# Reading a nanobody interface, side chain by side chain

A phenylalanine near the target's C terminus lies where the framework, CDR2 and CDR3 of a nanobody meet, touching side chains from each. The target is a DUF4926 domain-containing protein from Methylobacterium, and the binder is a 120-residue nanobody (VHH). None of these binders was made or assayed; their structures and binding effects are all computed.

The target sequence: MSVVAAFARSSPGSPAEIRELDLVRLAVPVRSDAGQDVPAGAVGTVVGIWAGGSGFEVEFSEPFEALATVRSREISDHQPFHG

The starting nanobody: QVQLVESGGGMVQPGGSLRLSCAASGFAFSSNDMSWVRRAPGKGPEWVSYITRGTGKPIYADSVKGRFTISRDNAKNTLYLQMNSLKPEDTALYYCARFIPSWEARTVYWGQGTQVTVSS

Backbone model:
């Protein structure tokens, strides 16, 4: 069965916090691990969470491939991942 | 046009291993995040593992961490799942999934699945 389907947004895990595989949007520019500036508004995928849940490892594909540590205060919005 | 064909399933005893493969066609495989999703009897879909298109970073559900390994071969348009230390609760129909990450909605394509049965 190969169809176009969107996973419905579902209840967050407990509590309403950002989790692995969520999409996040930057509120401000963030410097990538490689030293590139990822612009505000960029969307990336959470691929890791630091202890305490306030720091996130985020992978971006646009405008370029980048991996960056992002703090919760640097995020303007997020979209939960659910399958 | 888009096709995802899973294989490598079968019956295995607890503690055993299986390697699943997924042959992909009809889209730019290297430009897509890929995932394994499973559906156990009487349950809805549960994501198992995810691998990003960029760095190829693998991410796993807690229930499989340390036991399963996702990998991709972009030259062969093939996704893999190495499953070790299998448990009866891993019994499910396993699907290869193509994720199109979009802020508006994540779109998922998947195939027919390959059955994995873990029992004595």

Residues are numbered sequentially along each chain, not by an antibody scheme. The binder's CDR2 lies against target Leu21, Val47 and Glu59. Its CDR3 reaches from that phenylalanine, Phe81, to target Leu23 and Arg25, and pairs with the target's N-terminal strand. Each candidate is compared with the reference, the best design so far.

## CDR2 along target Glu59 and Leu21

What happens on changing glycine 54 to phenylalanine in the binder's CDR2? Computed binding goes up sharply, and this candidate becomes the reference. Glycine offers only a backbone hydrogen bond to target Glu59. Phenylalanine keeps that bond and rests against target Glu59, Glu65 and Ala66. Even glutamate has a nonpolar stem, so the added surface contact probably explains the gain.

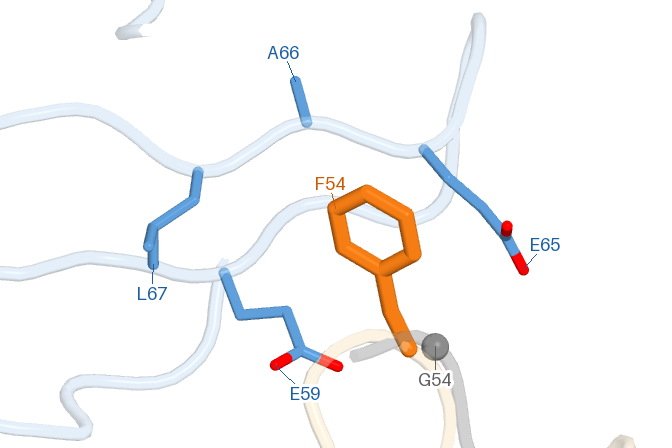
Glycine 54 to phenylalanine, with the old residue gray, the new one orange, and target Glu59, Glu65, Ala66 and Leu67 blue. Throughout, dashed lines are the polar contacts of just the one model drawn; some don't hold up in repeat predictions, and the text doesn't count them.

How does a ring fare farther along CDR2, with isoleucine 59 to phenylalanine? Predicted binding is essentially unchanged, and the reference stands. Either side chain touches target Glu20, Leu21 and Val47, so the ring finds no new partner, while binder Thr52 stops packing against target Glu59.

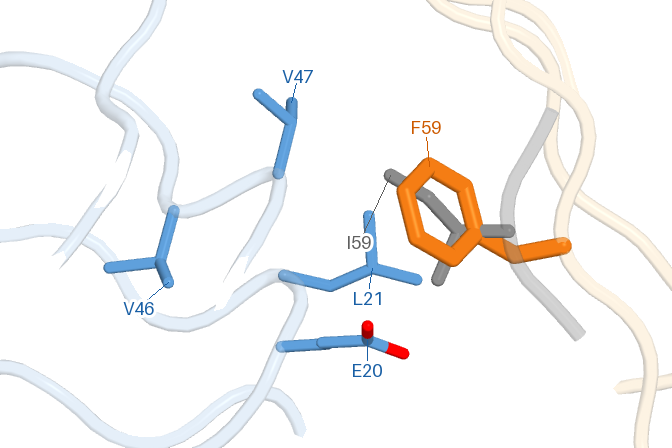
Isoleucine 59 to phenylalanine, beside target Glu20, Leu21 and Val47.

What about exchanging the CDR2 ring for a branched chain, phenylalanine 54 to isoleucine? The candidate ranks about level, and phenylalanine stays. Isoleucine keeps the contacts with target Glu59 and Glu65 and trades Ala66 for Leu67. Binder Arg53 gains a salt bridge to target Glu59, perhaps offsetting hydrogen bonds to that residue lost by binder Thr52 and Thr55.

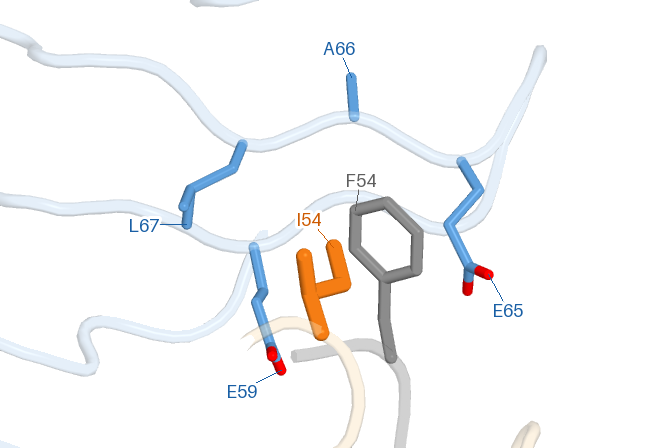
Phenylalanine 54 to isoleucine, with target Glu59, Glu65, Ala66 and Leu67.

## Around target Phe81 and Leu21

What does a charge do in CDR3, with phenylalanine 99 to arginine? Predicted binding is improved, and the mutation is carried forward. Arginine lies against target Phe81 as the ring did, and adds a hydrogen bond to the backbone of target Gly83. A long stem with a polar tip seems to suit this spot, even though binder Val37 and Pro45 lose touch with target Phe7.

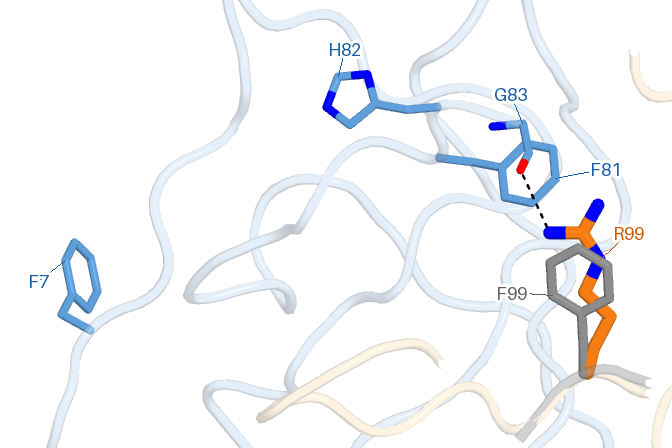
Phenylalanine 99 to arginine, near target Phe7, Phe81, His82 and Gly83.

How does the interface take a larger aromatic in CDR2, tyrosine 50 to tryptophan? This candidate ranks worse. Both rings contact target Leu21 and Phe81, and binder Lys57 and Pro101 even gain interactions, so the contacts do not explain the decline.

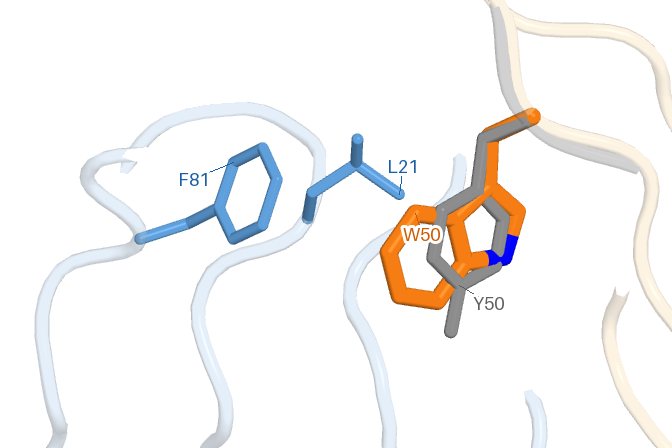
Tyrosine 50 to tryptophan at target Leu21 and Phe81, with the old binder overlaid on the new pose.

And tryptophan elsewhere in CDR2, as isoleucine 59 to tryptophan? Computed binding goes down steeply. The indole retains isoleucine's partners and adds a hydrogen bond to target Glu20. However, binder Trp47, Thr52 and Arg106 lose their packing against target Leu21, Glu59 and Phe81, respectively. The extra bulk may unsettle the rest of the interface.

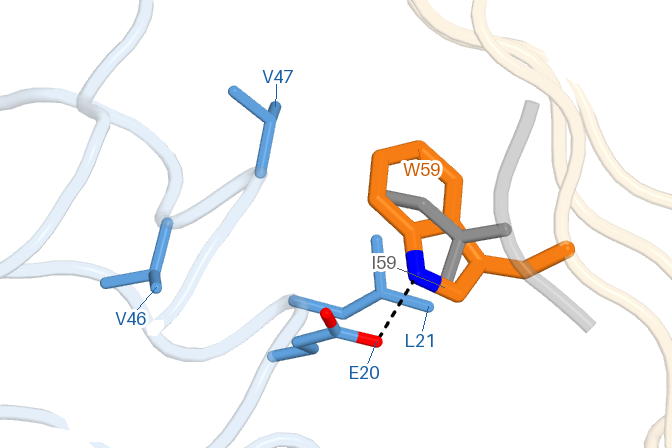
Isoleucine 59 to tryptophan, with target Glu20, Leu21 and Val47.

## The loops facing target Glu59

With binder Arg99 now in place, what comes of phenylalanine 54 to isoleucine? This time the candidate ranks far worse. Isoleucine still meets target Glu59 and Glu65, but gives up Ala66 without gaining Leu67 or the salt bridge seen earlier. Target Val47 also exchanges binder Ile59 for Thr52 as a partner. These shifts only partly explain so large a drop, but they show that one mutation can model differently in different backgrounds.

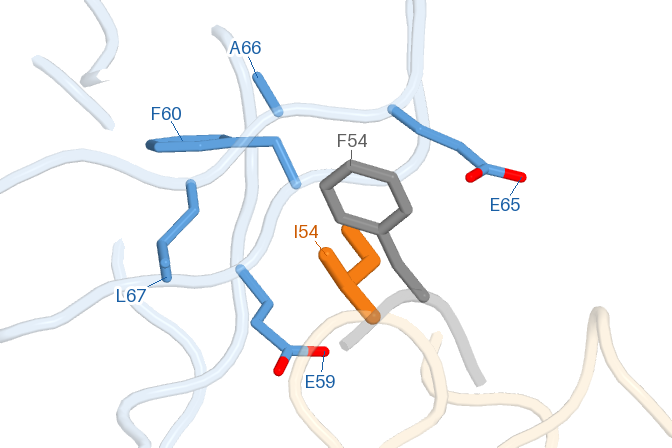
Phenylalanine 54 to isoleucine, among target Glu59, Phe60, Glu65, Ala66 and Leu67.

What follows a charge reversal in CDR1, aspartate 33 to lysine? Predicted binding is greatly reduced. The aspartate sits close to the like-charged target Glu59, so lysine looks attractive on paper. Yet the candidate has no reliably predicted bound arrangement, leaving no contacts from which to read a cause.

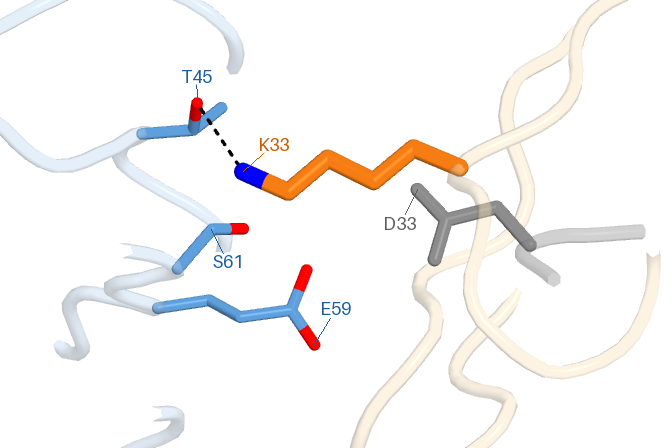
Aspartate 33 to lysine, with target Thr45, Glu59 and Ser61.

## Between target Phe7 and Phe81

How does an aromatic do midway through CDR3, with arginine 106 to phenylalanine? Computed binding goes down. In the reference, arginine touches target Leu23 and Phe81 and hydrogen-bonds to the backbone of target Gln79. Phenylalanine leaves these for packing and a backbone hydrogen bond with target Phe7, while binder Trp103 loses its bond to target Gln79. The new contacts apparently do not repay the old.

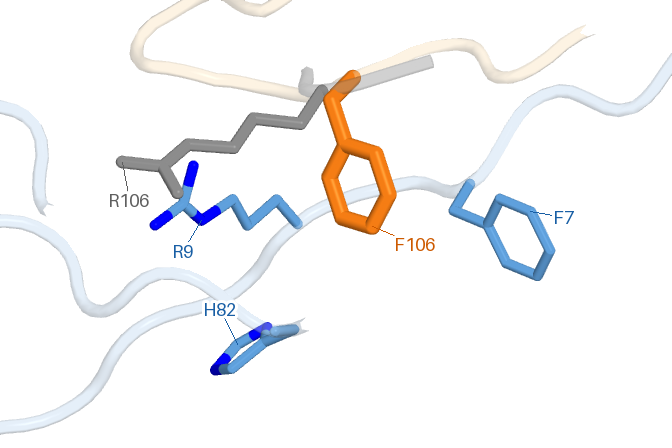
Arginine 106 to phenylalanine near target Phe7, Arg9 and His82, with the old binder superimposed on the new pose.

What if the mutation is instead arginine 106 to methionine? The candidate ranks better and becomes the reference. Methionine also pairs its backbone with target Phe7, and the same bonds to target Gln79 disappear. Unlike the ring, though, it stays against target Phe81. A flexible, uncharged chain may let this position engage both ends of the target's sequence at once.

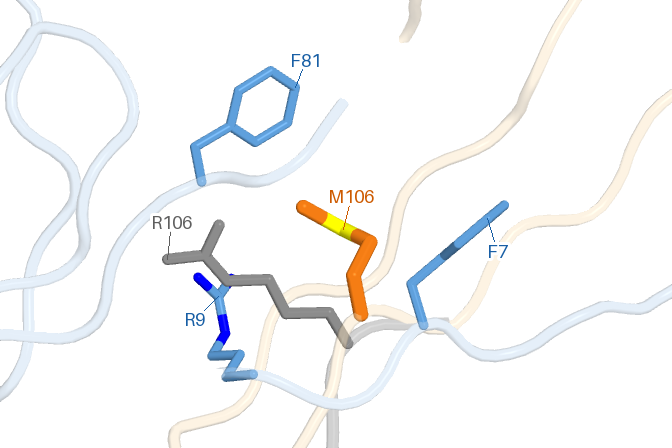
Arginine 106 to methionine near target Phe7, Arg9 and Phe81, with the old binder overlaid on the new pose.

Does the other CDR3 arginine respond similarly, on changing arginine 99 to leucine? Predicted binding is reduced, so arginine remains. Leucine makes no consistent contact with the target, giving up both Phe81 and the hydrogen bond to Gly83. It is probably too short, and its side chain cannot donate a hydrogen bond.

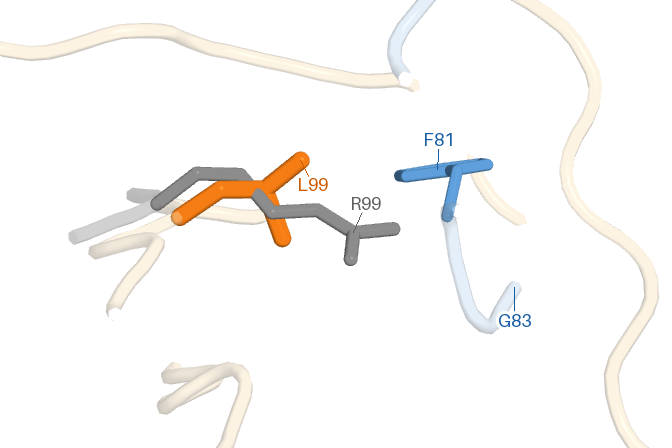
Arginine 99 to leucine, with target Phe81 and Gly83.

What is the effect of removing a hydroxyl in CDR2, tyrosine 50 to phenylalanine? The candidate ranks far worse. Tyrosine rests against target Leu21 and Phe81, whereas the phenylalanine variant cannot be placed on the target with confidence. The hydroxyl has no evident bonding partner on the target, so the reason remains open.

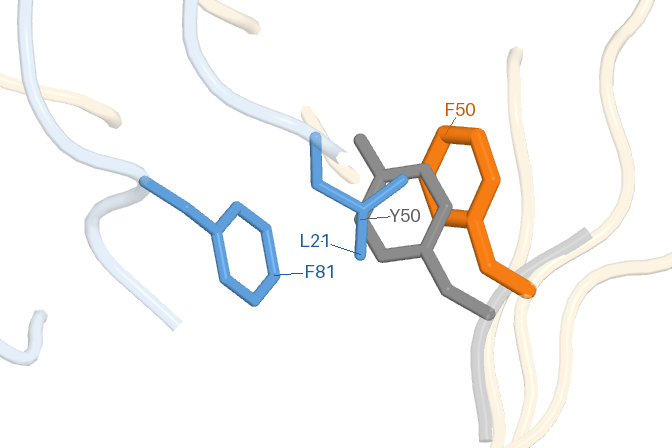
Tyrosine 50 to phenylalanine, beside target Leu21 and Phe81.

What happens where CDR3 runs along the target's first strand, with valine 108 to tryptophan? Computed binding falls a long way. Valine pairs its backbone with target Ala5 and touches Phe7. Tryptophan reaches target Phe7 and Phe81 but loses that pairing, and binder Trp47 and Arg99 let go of target Gly83. Compact, strand-favoring valine likely holds the backbone in better register.

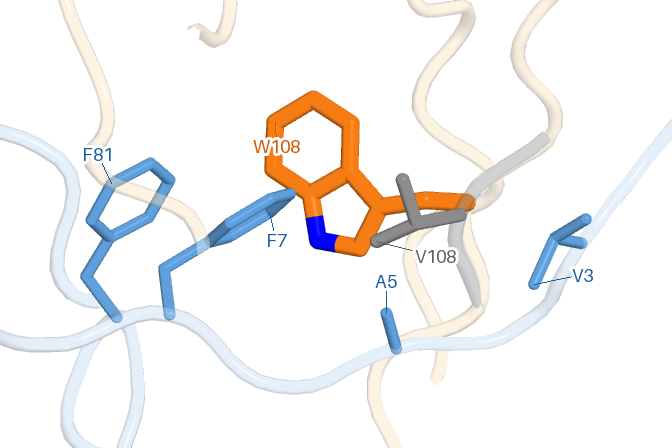
Valine 108 to tryptophan, with target Val3, Ala5, Phe7 and Phe81.

## Across CDR2 and CDR3

How does a small polar residue fare beside the target's glutamates, with phenylalanine 54 to serine? Predicted binding is strongly reduced. Serine adds a hydrogen bond to target Glu59 but no longer covers Glu65 or Ala66. Binder Thr52 loses its hold on target Glu59, and binder Arg53 shifts there from target Ser61. The new polar contacts seem a poor substitute for the ring.

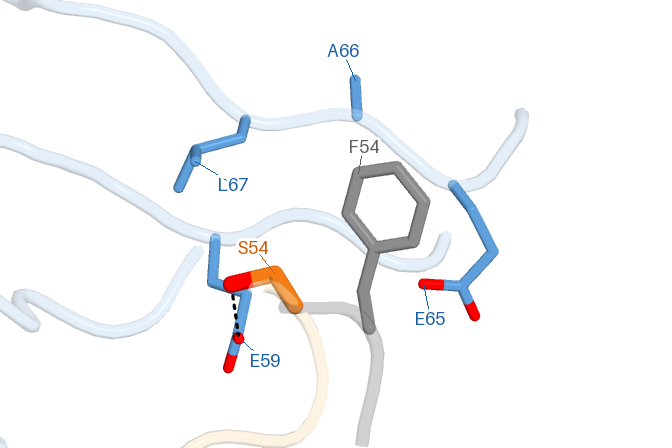
Phenylalanine 54 to serine, near target Glu59, Glu65, Ala66 and Leu67.

And a polar residue in CDR3, methionine 106 to glutamine? Computed binding holds about steady, and methionine is kept. Glutamine preserves the backbone bond to target Phe7, trades Phe81 for Leu23 and His82, and hydrogen-bonds to target Gln79, Pro80 and His82. Those bonds may do little more than repay the cost of taking an amide out of water.

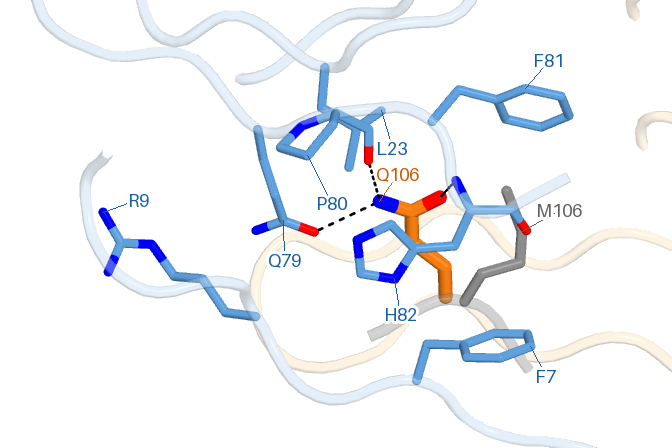
Methionine 106 to glutamine, among target Phe7, Leu23, Gln79, Pro80, Phe81 and His82.

What does a longer reach do in CDR2, with threonine 52 to tyrosine? This candidate ranks much worse. Threonine both touches and hydrogen-bonds to target Glu59. Tyrosine extends to target Leu21, Val46 and Val47 but drops that bond, and binder Thr55 loses its own bonds to Glu59. The ring probably displaces a closely fitted polar cluster.

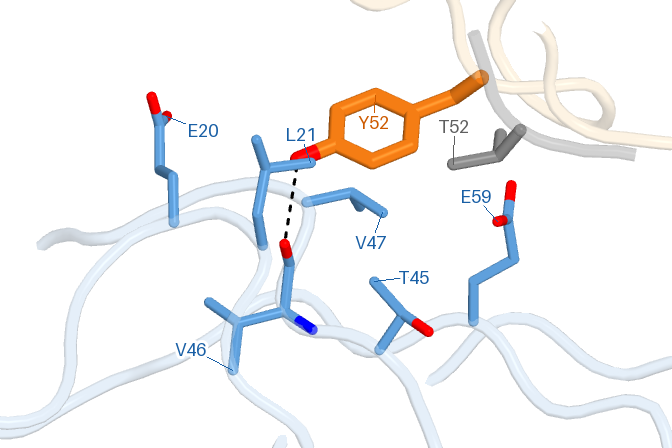
Threonine 52 to tyrosine, with target Leu21, Val46, Val47 and Glu59.

What comes of exchanging one large CDR3 residue for another, tryptophan 103 to arginine? Predicted binding is sharply reduced. Tryptophan spreads over target Leu23 to Arg25, Val43, and Asp77 to Gln79. Of that packing, arginine keeps only Val43, though it forms hydrogen bonds with target Arg25 and Gly41. Lost coverage and a positive charge beside target Arg25 are both plausible costs.

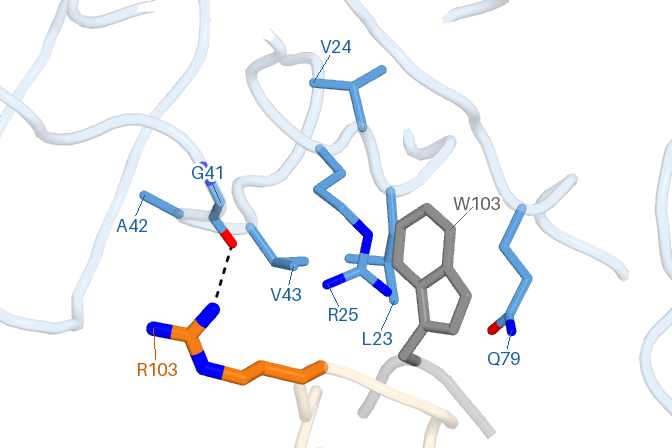
Tryptophan 103 to arginine, among target Leu23, Arg25, Gly41, Val43 and Gln79.

How does branching play out in CDR3, with methionine 106 to isoleucine? Computed binding goes down by a wide margin. The backbone bond to target Phe7 and the contact with Phe81 vanish, and isoleucine merely grazes target Ala5 and Ala6. Since polar glutamine is tolerated here, shape appears to matter more than hydrophobicity.

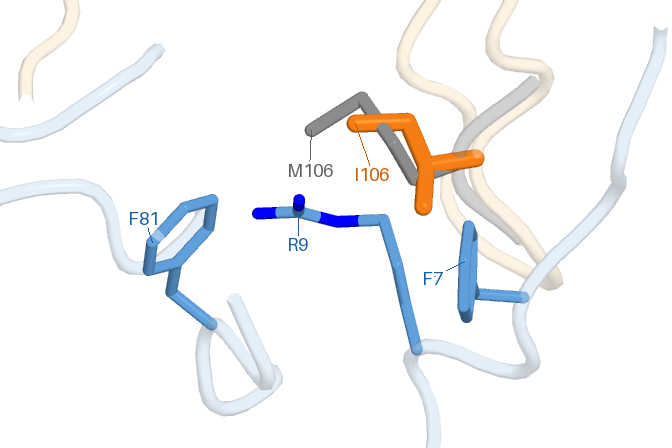
Methionine 106 to isoleucine, near target Phe7, Arg9 and Phe81.

With binder Arg99 and Met106 present, how does isoleucine 59 to phenylalanine compare? Predicted binding is again about unchanged, and isoleucine stays. The ring meets the same target residues, Glu20, Leu21 and Val47. Binder Lys57 gains a hydrogen bond to the backbone of target Val47 while binder Thr52 and Arg99 lose some packing, shifts that may cancel.

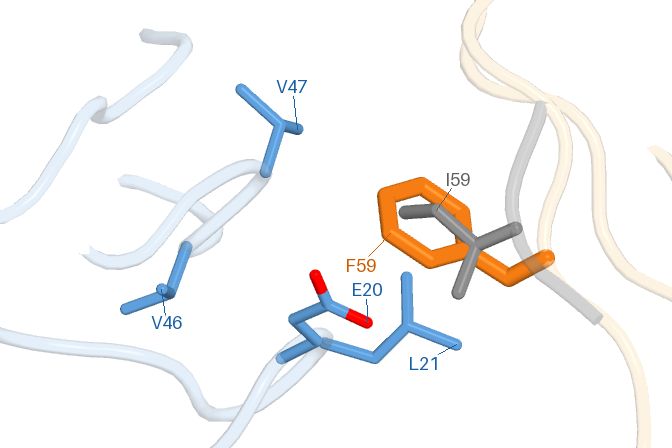
Isoleucine 59 to phenylalanine, with target Glu20, Leu21, Val46 and Val47.

## The whole interface

The best design overall carries glycine 54 to phenylalanine, phenylalanine 99 to arginine and arginine 106 to methionine. It ranks far better than the start, and its interface is predicted with confidence.

Its sequence: QVQLVESGGGMVQPGGSLRLSCAASGFAFSSNDMSWVRRAPGKGPEWVSYITRFTGKPIYADSVKGRFTISRDNAKNTLYLQMNSLKPEDTALYYCARRIPSWEAMTVYWGQGTQVTVSS

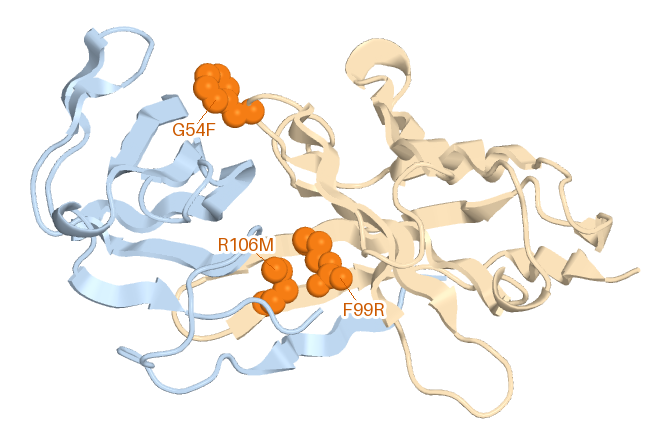
The final complex, with the target pale blue, the binder pale orange, and side chains that differ from the start as orange spheres.

In the binder's CDR2, the predictions favor phenylalanine at 54 to cover target Glu59, Glu65 and Ala66, with isoleucine matching it in only one background. They prefer small, hydrogen-bonding threonine at 52 and tyrosine at 50 against target Leu21 and Phe81. Binder position 59 accepts isoleucine or phenylalanine.

In CDR3, they favor arginine at 99, reaching past target Phe81 to Gly83, and tryptophan at 103 over the broad patch around target Leu23 and Arg25. Position 106 does best with an unbranched, neutral chain such as methionine or glutamine, and 108 with valine, allowing backbone pairing with target Phe7 and Ala5.

The predictions disfavor tryptophan at binder positions 50, 59 and 108, tyrosine at 52, and phenylalanine or isoleucine at 106. They also weigh against glycine or serine at 54, leucine at 99, a positive charge at 33 or 103, and removing the hydroxyl of Tyr50. A new contact is best judged together with the contacts it displaces.